# Reshaping a nanobody against Cas2

A phenylalanine on a loop of the CRISPR-associated endoribonuclease Cas2 from Alphaproteobacteria is the landmark of this site, and side chains of the starting nanobody gather around it. All structures and binding outcomes here are computed; none comes from an experiment.

Target sequence: MWVWALFDLPVLTKIERKNASQFRNDLLDLGFQMVQFSVYLRHAYSKEKADAIAAKVGACVPESGHVQVLFFTDRQYQLTQSYHGKATSGPTREKPDQLTLF

Starting nanobody: QVQLVESGGGLVQAGGSLRLSCAASGATVSDFFMTWFRQAPGKEREFVAAVEAGDDSTTYLPSVKGRFTISRDNAKNTVYLQMSSLKPEDTAVYYCGGMDSSTTLIGGRKEYWGQGTQVTVSS

The predicted pose of the binder on its target:
Amino acid sequence: MWVWALFDLPVLTKIERKNASQFRNDLLDLGFQMVQFSVYLRHAYSKEKADAIAAKVGACVPESGHVQVLFFTDRQYQLTQSYHGKATSGPTREKPDQLTLF
Amino acid sequence: QVQLVESGGGLVQAGGSLRLSCAASGATVSDFFMTWFRQAPGKEREFVAAVEAGDDSTTYLPSVKGRFTISRDNAKNTVYLQMSSLKPEDTAVYYCGGMDSSTTLIGGRKEYWGQGTQVTVSS
């Protein structure tokens, strides 16, 4: 099961920026990967573990922050489709290859 | 229009050092969340380092913490990635990314990317 964290954190003040950076570090320490600049994901072996991970994310949220946690099955994630414009720069995002389909 | 141009990639021996540069135009890097990603052939892109706008708060991939340093030079409108203790597994195309941090909107902020610079670490 895949756990997605989407967040909107204020970054107008010095303290807010420090809190945002700390939250990003907390997500990475929890095993998340940044897939977009405010979107992180991690794999969990069960729904029970996914719920435990989501609770830990919630505990890390700064006072003025907002975080949503989404859950997808391994099959739903494997069906990911990626599209990009011809003039788009940057690293490519590919179909996940970490799952074996049965 | 915002443009990011990476430079400083090349071939380096394991244990060596390299500094990547990301020159920005059409944006002030001190107002941007700035990041480095890398992508090896056949792999998903991987976050490496980031710096928040305004105050140099940094975030690092755990495997590069202590070896890589992200920094910003506001006078040159440039972001750097200083890499040291390089390993063969650091071999990738390195991309500079940026996002305007003057707003708090989720998913409504545009991501800007450079074209990438190749880093190859030989054993």

Numbering is sequential along each chain, with no antibody scheme applied. The landmark is target Phe37, met by binder Phe33, Thr35, Met99, Glu111 and Trp113. CDR2 lies along the target helix carrying Arg17, Ser21, Arg24 and Asn25, while the framework covers target Leu28, Met34 and the loop around Pro91.

Each round mutates the template, the best nanobody so far, and mutations carry forward only when the variant replaces it.

## Round 1: p.Thr59Arg and p.Glu111Ser

Binder Thr59 in CDR2 hydrogen-bonds to target Ser21 and rests against Arg24 and Asn25. Binder Glu111 in CDR3 touches target Phe37 and hydrogen-bonds to its backbone. Replacing both brings a large predicted loss, and no reliable pose emerges. An arginine beside target Arg24 may be repelled, and serine may be too short to reach the loop, but the effects cannot be separated.

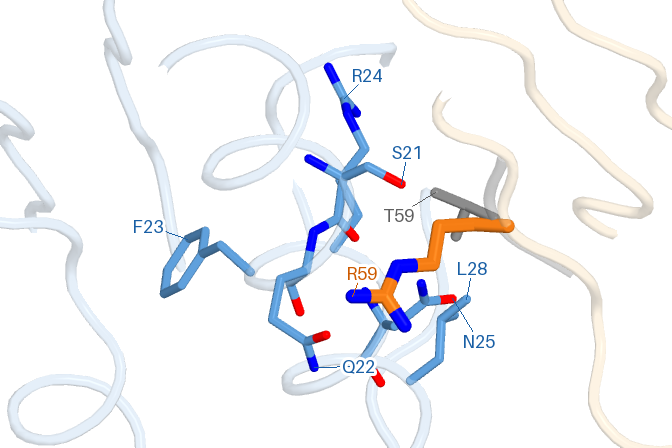
p.Thr59Arg laid onto the template's pose near target Ser21, Arg24 and Asn25, with the old side chain gray, the new one orange and target residues blue. Each close-up shows one of several predicted models, with close polar atoms joined by dashes; only those that persist from model to model count as bonds in the text.

## Round 2: p.Asp55Asn and p.Gly97Thr

Binder Asp55 in CDR2 lies against target Arg17, and Gly97 at the base of CDR3 grazes target Phe37. Computed binding goes down. The variant cannot be placed with confidence, so crowding by the branched threonine is only a guess.

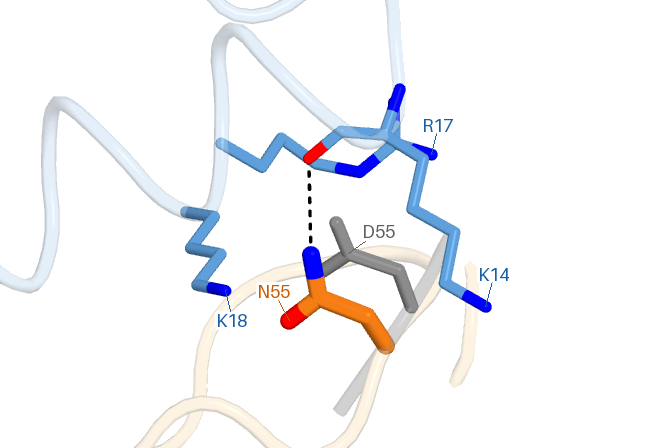
p.Asp55Asn beside target Lys14, Arg17 and Lys18.

## Round 3: p.Ser57Glu

Ser57 in CDR2 sits at the fringe of target Arg17, Lys18 and Ser21. With glutamate, the prediction is essentially unchanged. The longer side chain makes fuller contact with those residues, and the backbone of binder Leu105 gains a hydrogen bond to target Asp8. An acid seems suited to this basic patch, but the cost of desolvating it may cancel the benefit.

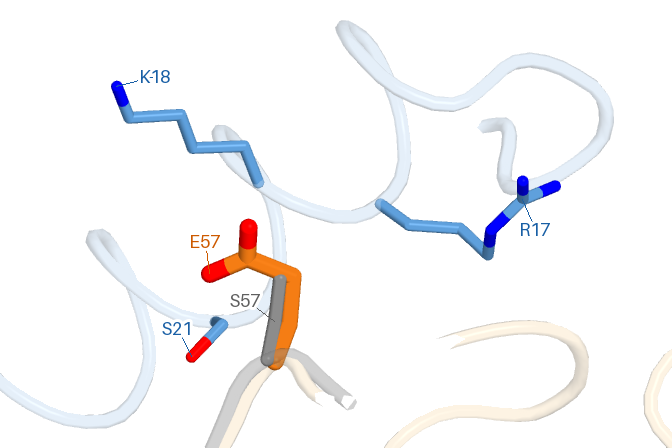
p.Ser57Glu with target Arg17, Lys18 and Ser21.

## Round 4: p.Gly54Phe and p.Glu111Tyr

Aromatic rings replace binder Gly54, which brushes target Arg17, and binder Glu111, which holds the backbone of target Phe37. The pair comes out behind in the prediction, without a dependable pose. Lost CDR2 flexibility or a lost glutamate hydrogen bond could be responsible.

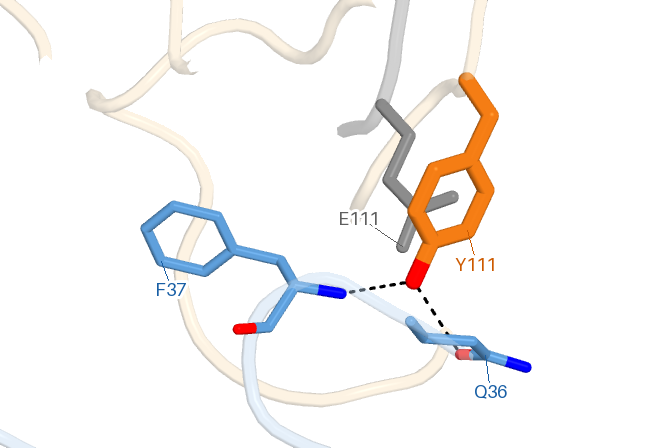
p.Glu111Tyr near target Gln36 and Phe37.

## Round 5: p.Gly97Ser and p.Thr104Tyr

Both CDR3 residues make only glancing contact, Gly97 with target Phe37 and Thr104 with target Asp8. Computed binding stays about level. The pose shifts, and neither new side chain engages the target consistently. Binder Phe33 picks up target Met34, perhaps offsetting the packing lost by binder Thr35, Phe37 and Gln39.

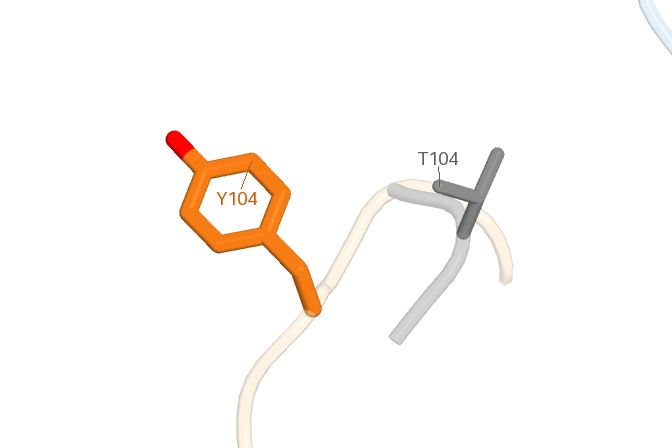
p.Thr104Tyr, with the old binder laid onto the new pose and no target residue near enough to draw.

## Round 6: p.Phe33Leu

Phe33 in CDR1 lies against target Arg24 and Phe37. Leucine gives a predicted loss and leaves the pose uncertain. A shorter, forked side chain probably spans these two neighbours less well.

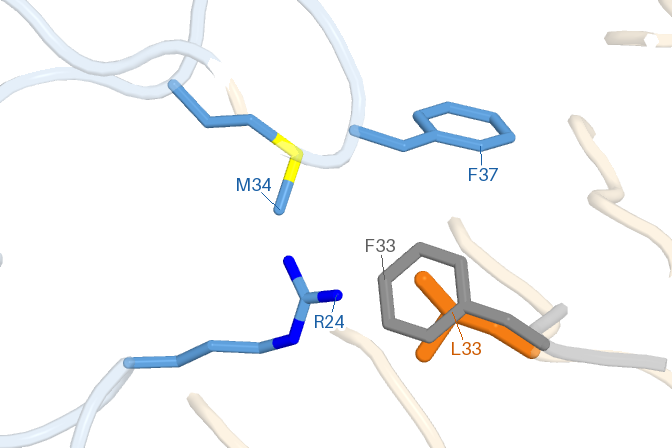
p.Phe33Leu among target Arg24, Met34 and Phe37.

## Round 7: p.Gly97Ser

Binder Gly97, at the edge of target Phe37, now changes alone. The prediction shows neither a clear gain nor a clear loss. Ser97 finds no lasting partner, and contacts appear simply to be traded: for example, binder Arg109 reaches target Phe37 as binder Thr35 leaves it, and target Met34 passes from binder Phe37 to binder Phe33.

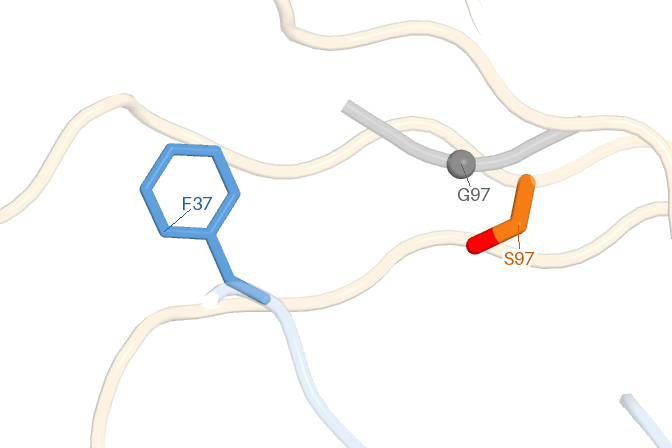
p.Gly97Ser next to target Phe37.

## Round 8: p.Ile106Pro

Ile106 in CDR3 only skims target Asp8. The modelled interface improves, and this variant becomes the template. The contacts do not explain why: Pro106 has no stable target partner, and binder Glu44 loses its packing against target Glu94. Proline restricts the backbone, so it may favor a useful loop shape.

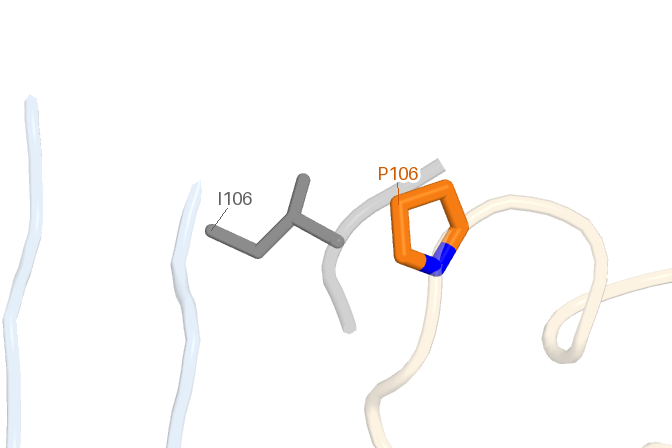
p.Ile106Pro, with the old binder laid onto the new pose and no target residue within drawing range.

## Round 9: p.Thr104Ile

In the new template, binder Thr104 has no persistent target contact. Isoleucine comes out behind in the prediction. It just reaches target Asp8, while binder Glu44 gains a hydrogen bond to the backbone of target Glu94. In this loop arrangement, a hydrocarbon side chain beside a carboxylate probably earns little.

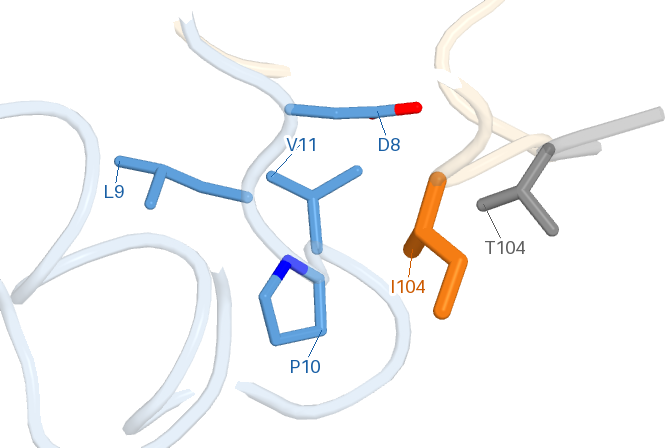
p.Thr104Ile near target Asp8, Leu9, Pro10 and Val11, with the old binder laid onto the new pose.

## Round 10: p.Asp100Glu and p.Gly108Lys

Neither Asp100 nor Gly108 in CDR3 holds on to the target. With both replaced, the modelled interface deteriorates. The new residues also stay unengaged, and binder Phe37 and Glu44 actually gain packing, so the cause may lie in loop conformation.

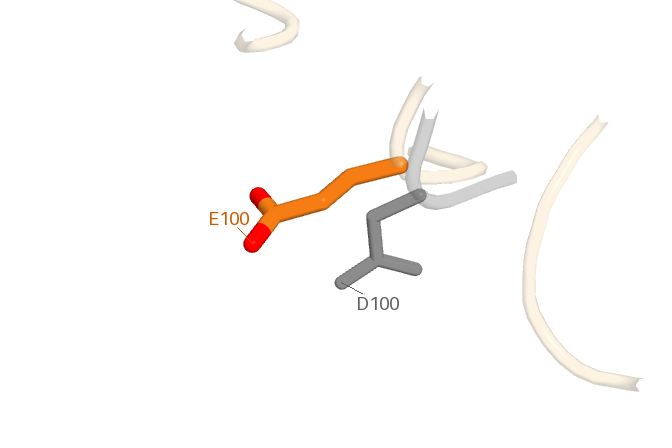
p.Asp100Glu, with no target residue close enough to show.

## Round 11: p.Asp55Gly, p.Leu105Thr and p.Arg109Gly

In this template, binder Asp55 forms a salt bridge with target Arg17, binder Arg109 forms one with target Asp8, and binder Leu105 has no regular partner. Computed binding goes up, and all three mutations carry forward.

Both salt bridges disappear, but CDR3 settles against the target's first strand. Binder Pro106 meets target Leu6 and Phe7, binder Thr104 hydrogen-bonds to the backbone of target Leu9, and the new Thr105 lightly touches target Phe7, Asp8 and Ser38. Smaller residues may let the loop approach, though no single mutation can be credited.

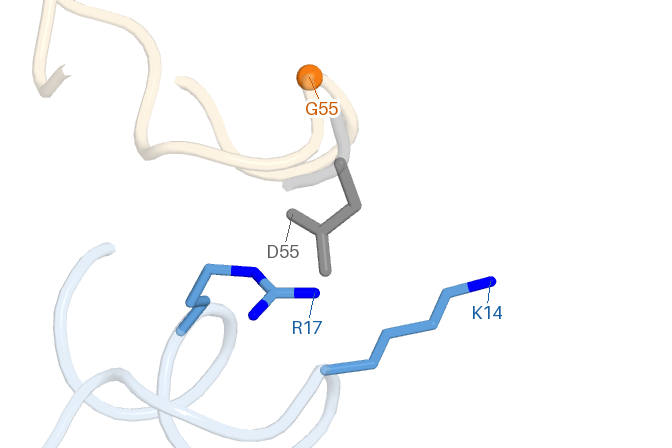
p.Asp55Gly beside target Lys14 and Arg17.

## Round 12: p.Phe33Met

Binder Phe33 still bridges target Arg24 and Phe37. Methionine roughly ties with it in the prediction, so phenylalanine stays. Met33 keeps both contacts. Set beside the leucine result, this suggests that reach and shape matter more here than aromaticity.

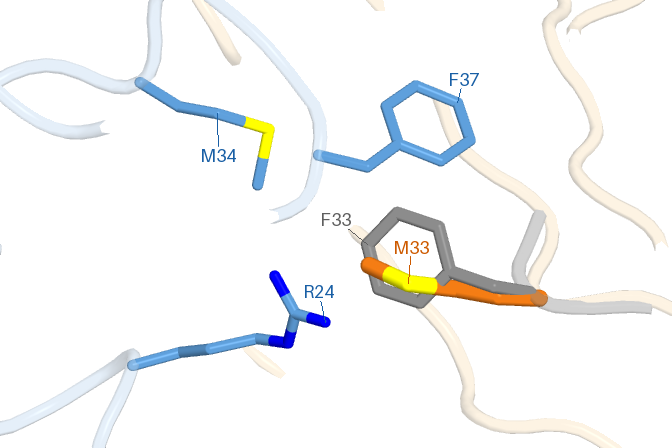
p.Phe33Met with target Arg24, Met34 and Phe37.

## Round 13: p.Thr103Val, p.Thr104Ile and p.Glu111Leu

Binder Thr103 hydrogen-bonds to target Asp8. Binder Thr104 rests on target Phe7 and Val11 and bonds to the Leu9 backbone, while binder Glu111 touches target Phe37. Making all three nonpolar yields a predicted loss. Ile104 and Leu111 keep the packing, but the bonds to target Asp8 and Leu9 vanish. A new backbone bond from binder Thr105 to target Ser38 apparently fails to compensate.

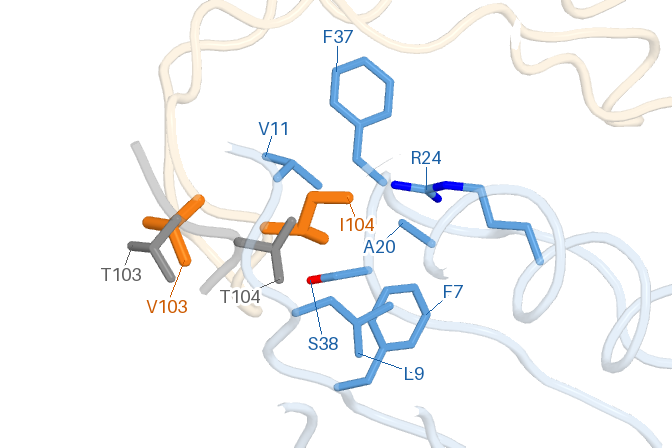
p.Thr104Ile and p.Thr103Val with target residues including Phe7, Leu9, Val11 and Ser38.

## Round 14: p.Gly54Phe and p.Gly107Leu

These binder glycines make marginal contacts, Gly54 with target Arg17 and Gly107 with target Gln36. Computed binding goes down. Phe54 leans on target Arg17, but Leu107 finds no steady partner, and binder Thr104 loses a hydrogen bond to the target Leu9 backbone. The added bulk may disturb either loop.

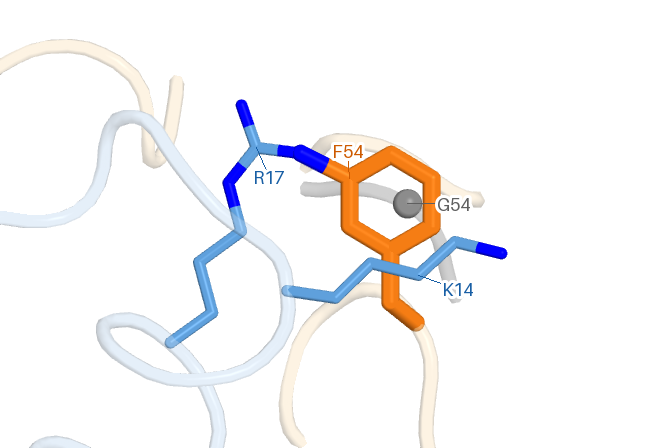
p.Gly54Phe near target Lys14 and Arg17.

## Round 15: p.Thr104Ile and p.Gly107Phe

Binder Thr104 is held against target Phe7, Leu9 and Val11, and binder Gly107 grazes target Gln36. The result is a large predicted gain, and both mutations enter the template.

Ile104 gives up the threonine's partners for target Phe37, while Phe107 covers target Leu6. The backbone of binder Thr105 bonds to target Ser38, although binder Gly114 loses its bond to target Gly90. Since p.Thr104Ile features in predicted losses in rounds 9 and 13, its value probably depends on context. Phe107 may arrange the loop so that isoleucine reaches the target's ring.

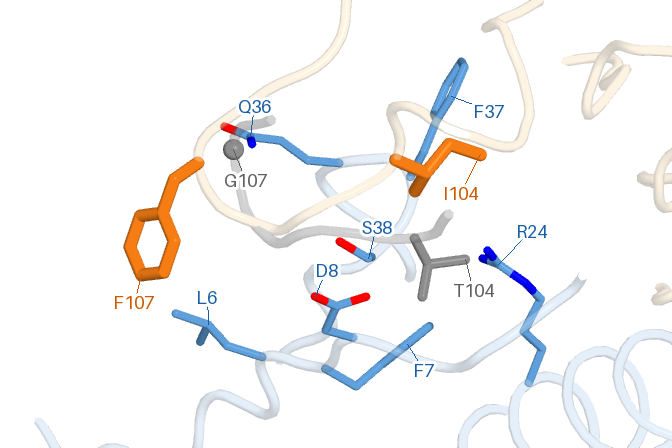
p.Thr104Ile and p.Gly107Phe with target residues including Leu6, Gln36, Phe37 and Ser38.

## Round 16: p.Glu52Ser, p.Thr58Val and p.Phe107Leu

Glu52 in CDR2 touches target Arg17 and forms a salt bridge with Arg24. The backbone of binder Thr58 bonds to target Asn25, and binder Phe107 sits on target Leu6. The modelled interface deteriorates sharply.

Ser52 still touches target Arg17 but cannot make the salt bridge, the backbone bonds from binder positions 58 and 60 to target Asn25 go, and Leu107 loses hold of target Leu6. Together these losses plausibly outweigh the new contacts, including a salt bridge from binder Asp56 to target Arg17.

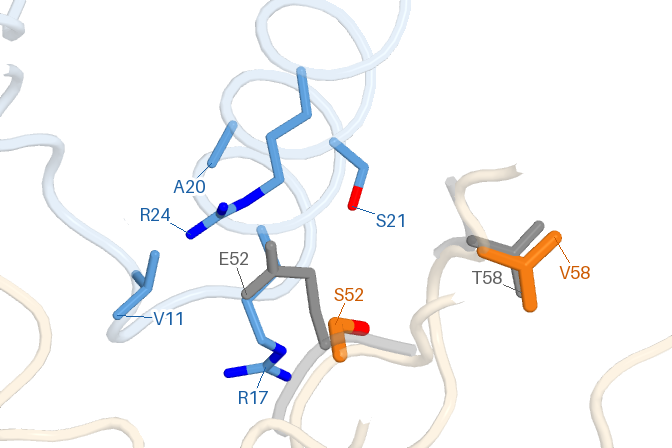
p.Glu52Ser and p.Thr58Val near target Arg17, Ala20, Ser21 and Arg24.

## Round 17: p.Ile104Val

Binder Ile104, against target Phe37, is shortened by one carbon. The variant falls behind in the prediction. Val104 still touches the ring and adds a backbone bond to target Ser38, and binder Thr105 meets target Asp8, so the contacts offer no clear explanation. Valine may fill the space less completely.

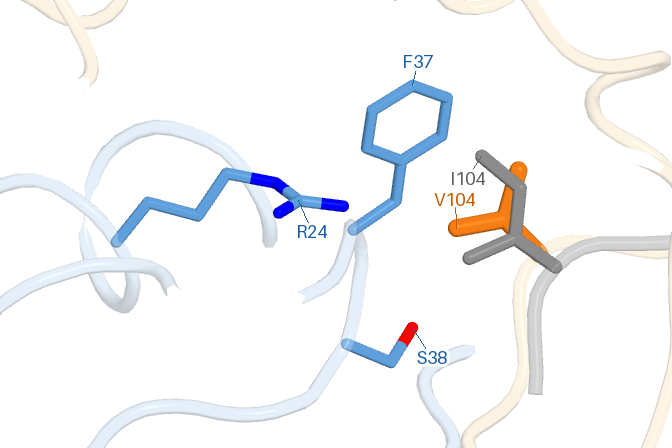
p.Ile104Val beside target Arg24, Phe37 and Ser38.

## The final design

The best design is the round 15 template, far ahead of the start in computed binding and with a confidently modelled interface. It carries p.Asp55Gly, p.Thr104Ile, p.Leu105Thr, p.Ile106Pro, p.Gly107Phe and p.Arg109Gly.

Final sequence: QVQLVESGGGLVQAGGSLRLSCAASGATVSDFFMTWFRQAPGKEREFVAAVEAGGDSTTYLPSVKGRFTISRDNAKNTVYLQMSSLKPEDTAVYYCGGMDSSTITPFGGKEYWGQGTQVTVSS

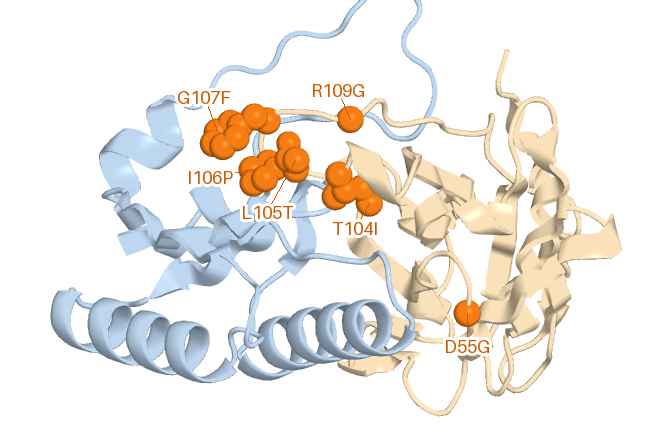
The final complex, with the target pale blue, the binder pale orange and side chains that differ from the start as orange spheres.

## What this target wants from a binder

The predictions favor a largely hydrophobic collar around target Phe37: phenylalanine or methionine at binder position 33, together with Thr35, Met99, Glu111, Trp113 and, when Phe107 accompanies it, Ile104. They also favor a CDR3 that lays Pro106 on target Leu6 and Phe7 and an aromatic residue at 107 on that same leucine.

The target helix appears to suit polar partners, with binder Glu52 paired to target Arg24, a compact Thr59, and backbone bonds to target Asn25. The salt bridges from binder positions 55 and 109 seem dispensable. Binder Phe37, Gln39, Arg45, Phe47 and Tyr95 supply framework contacts around target Leu28, Met34 and Pro91, though no round tests them.

The clearest things to avoid are leucine at binder position 33, valine in place of Ile104, and isoleucine at 104 without a supporting loop. The predictions also disfavor phenylalanine at 54, arginine at 59, leucine at 107 and replacement of Glu52 or Glu111, but that evidence comes only from combined mutations.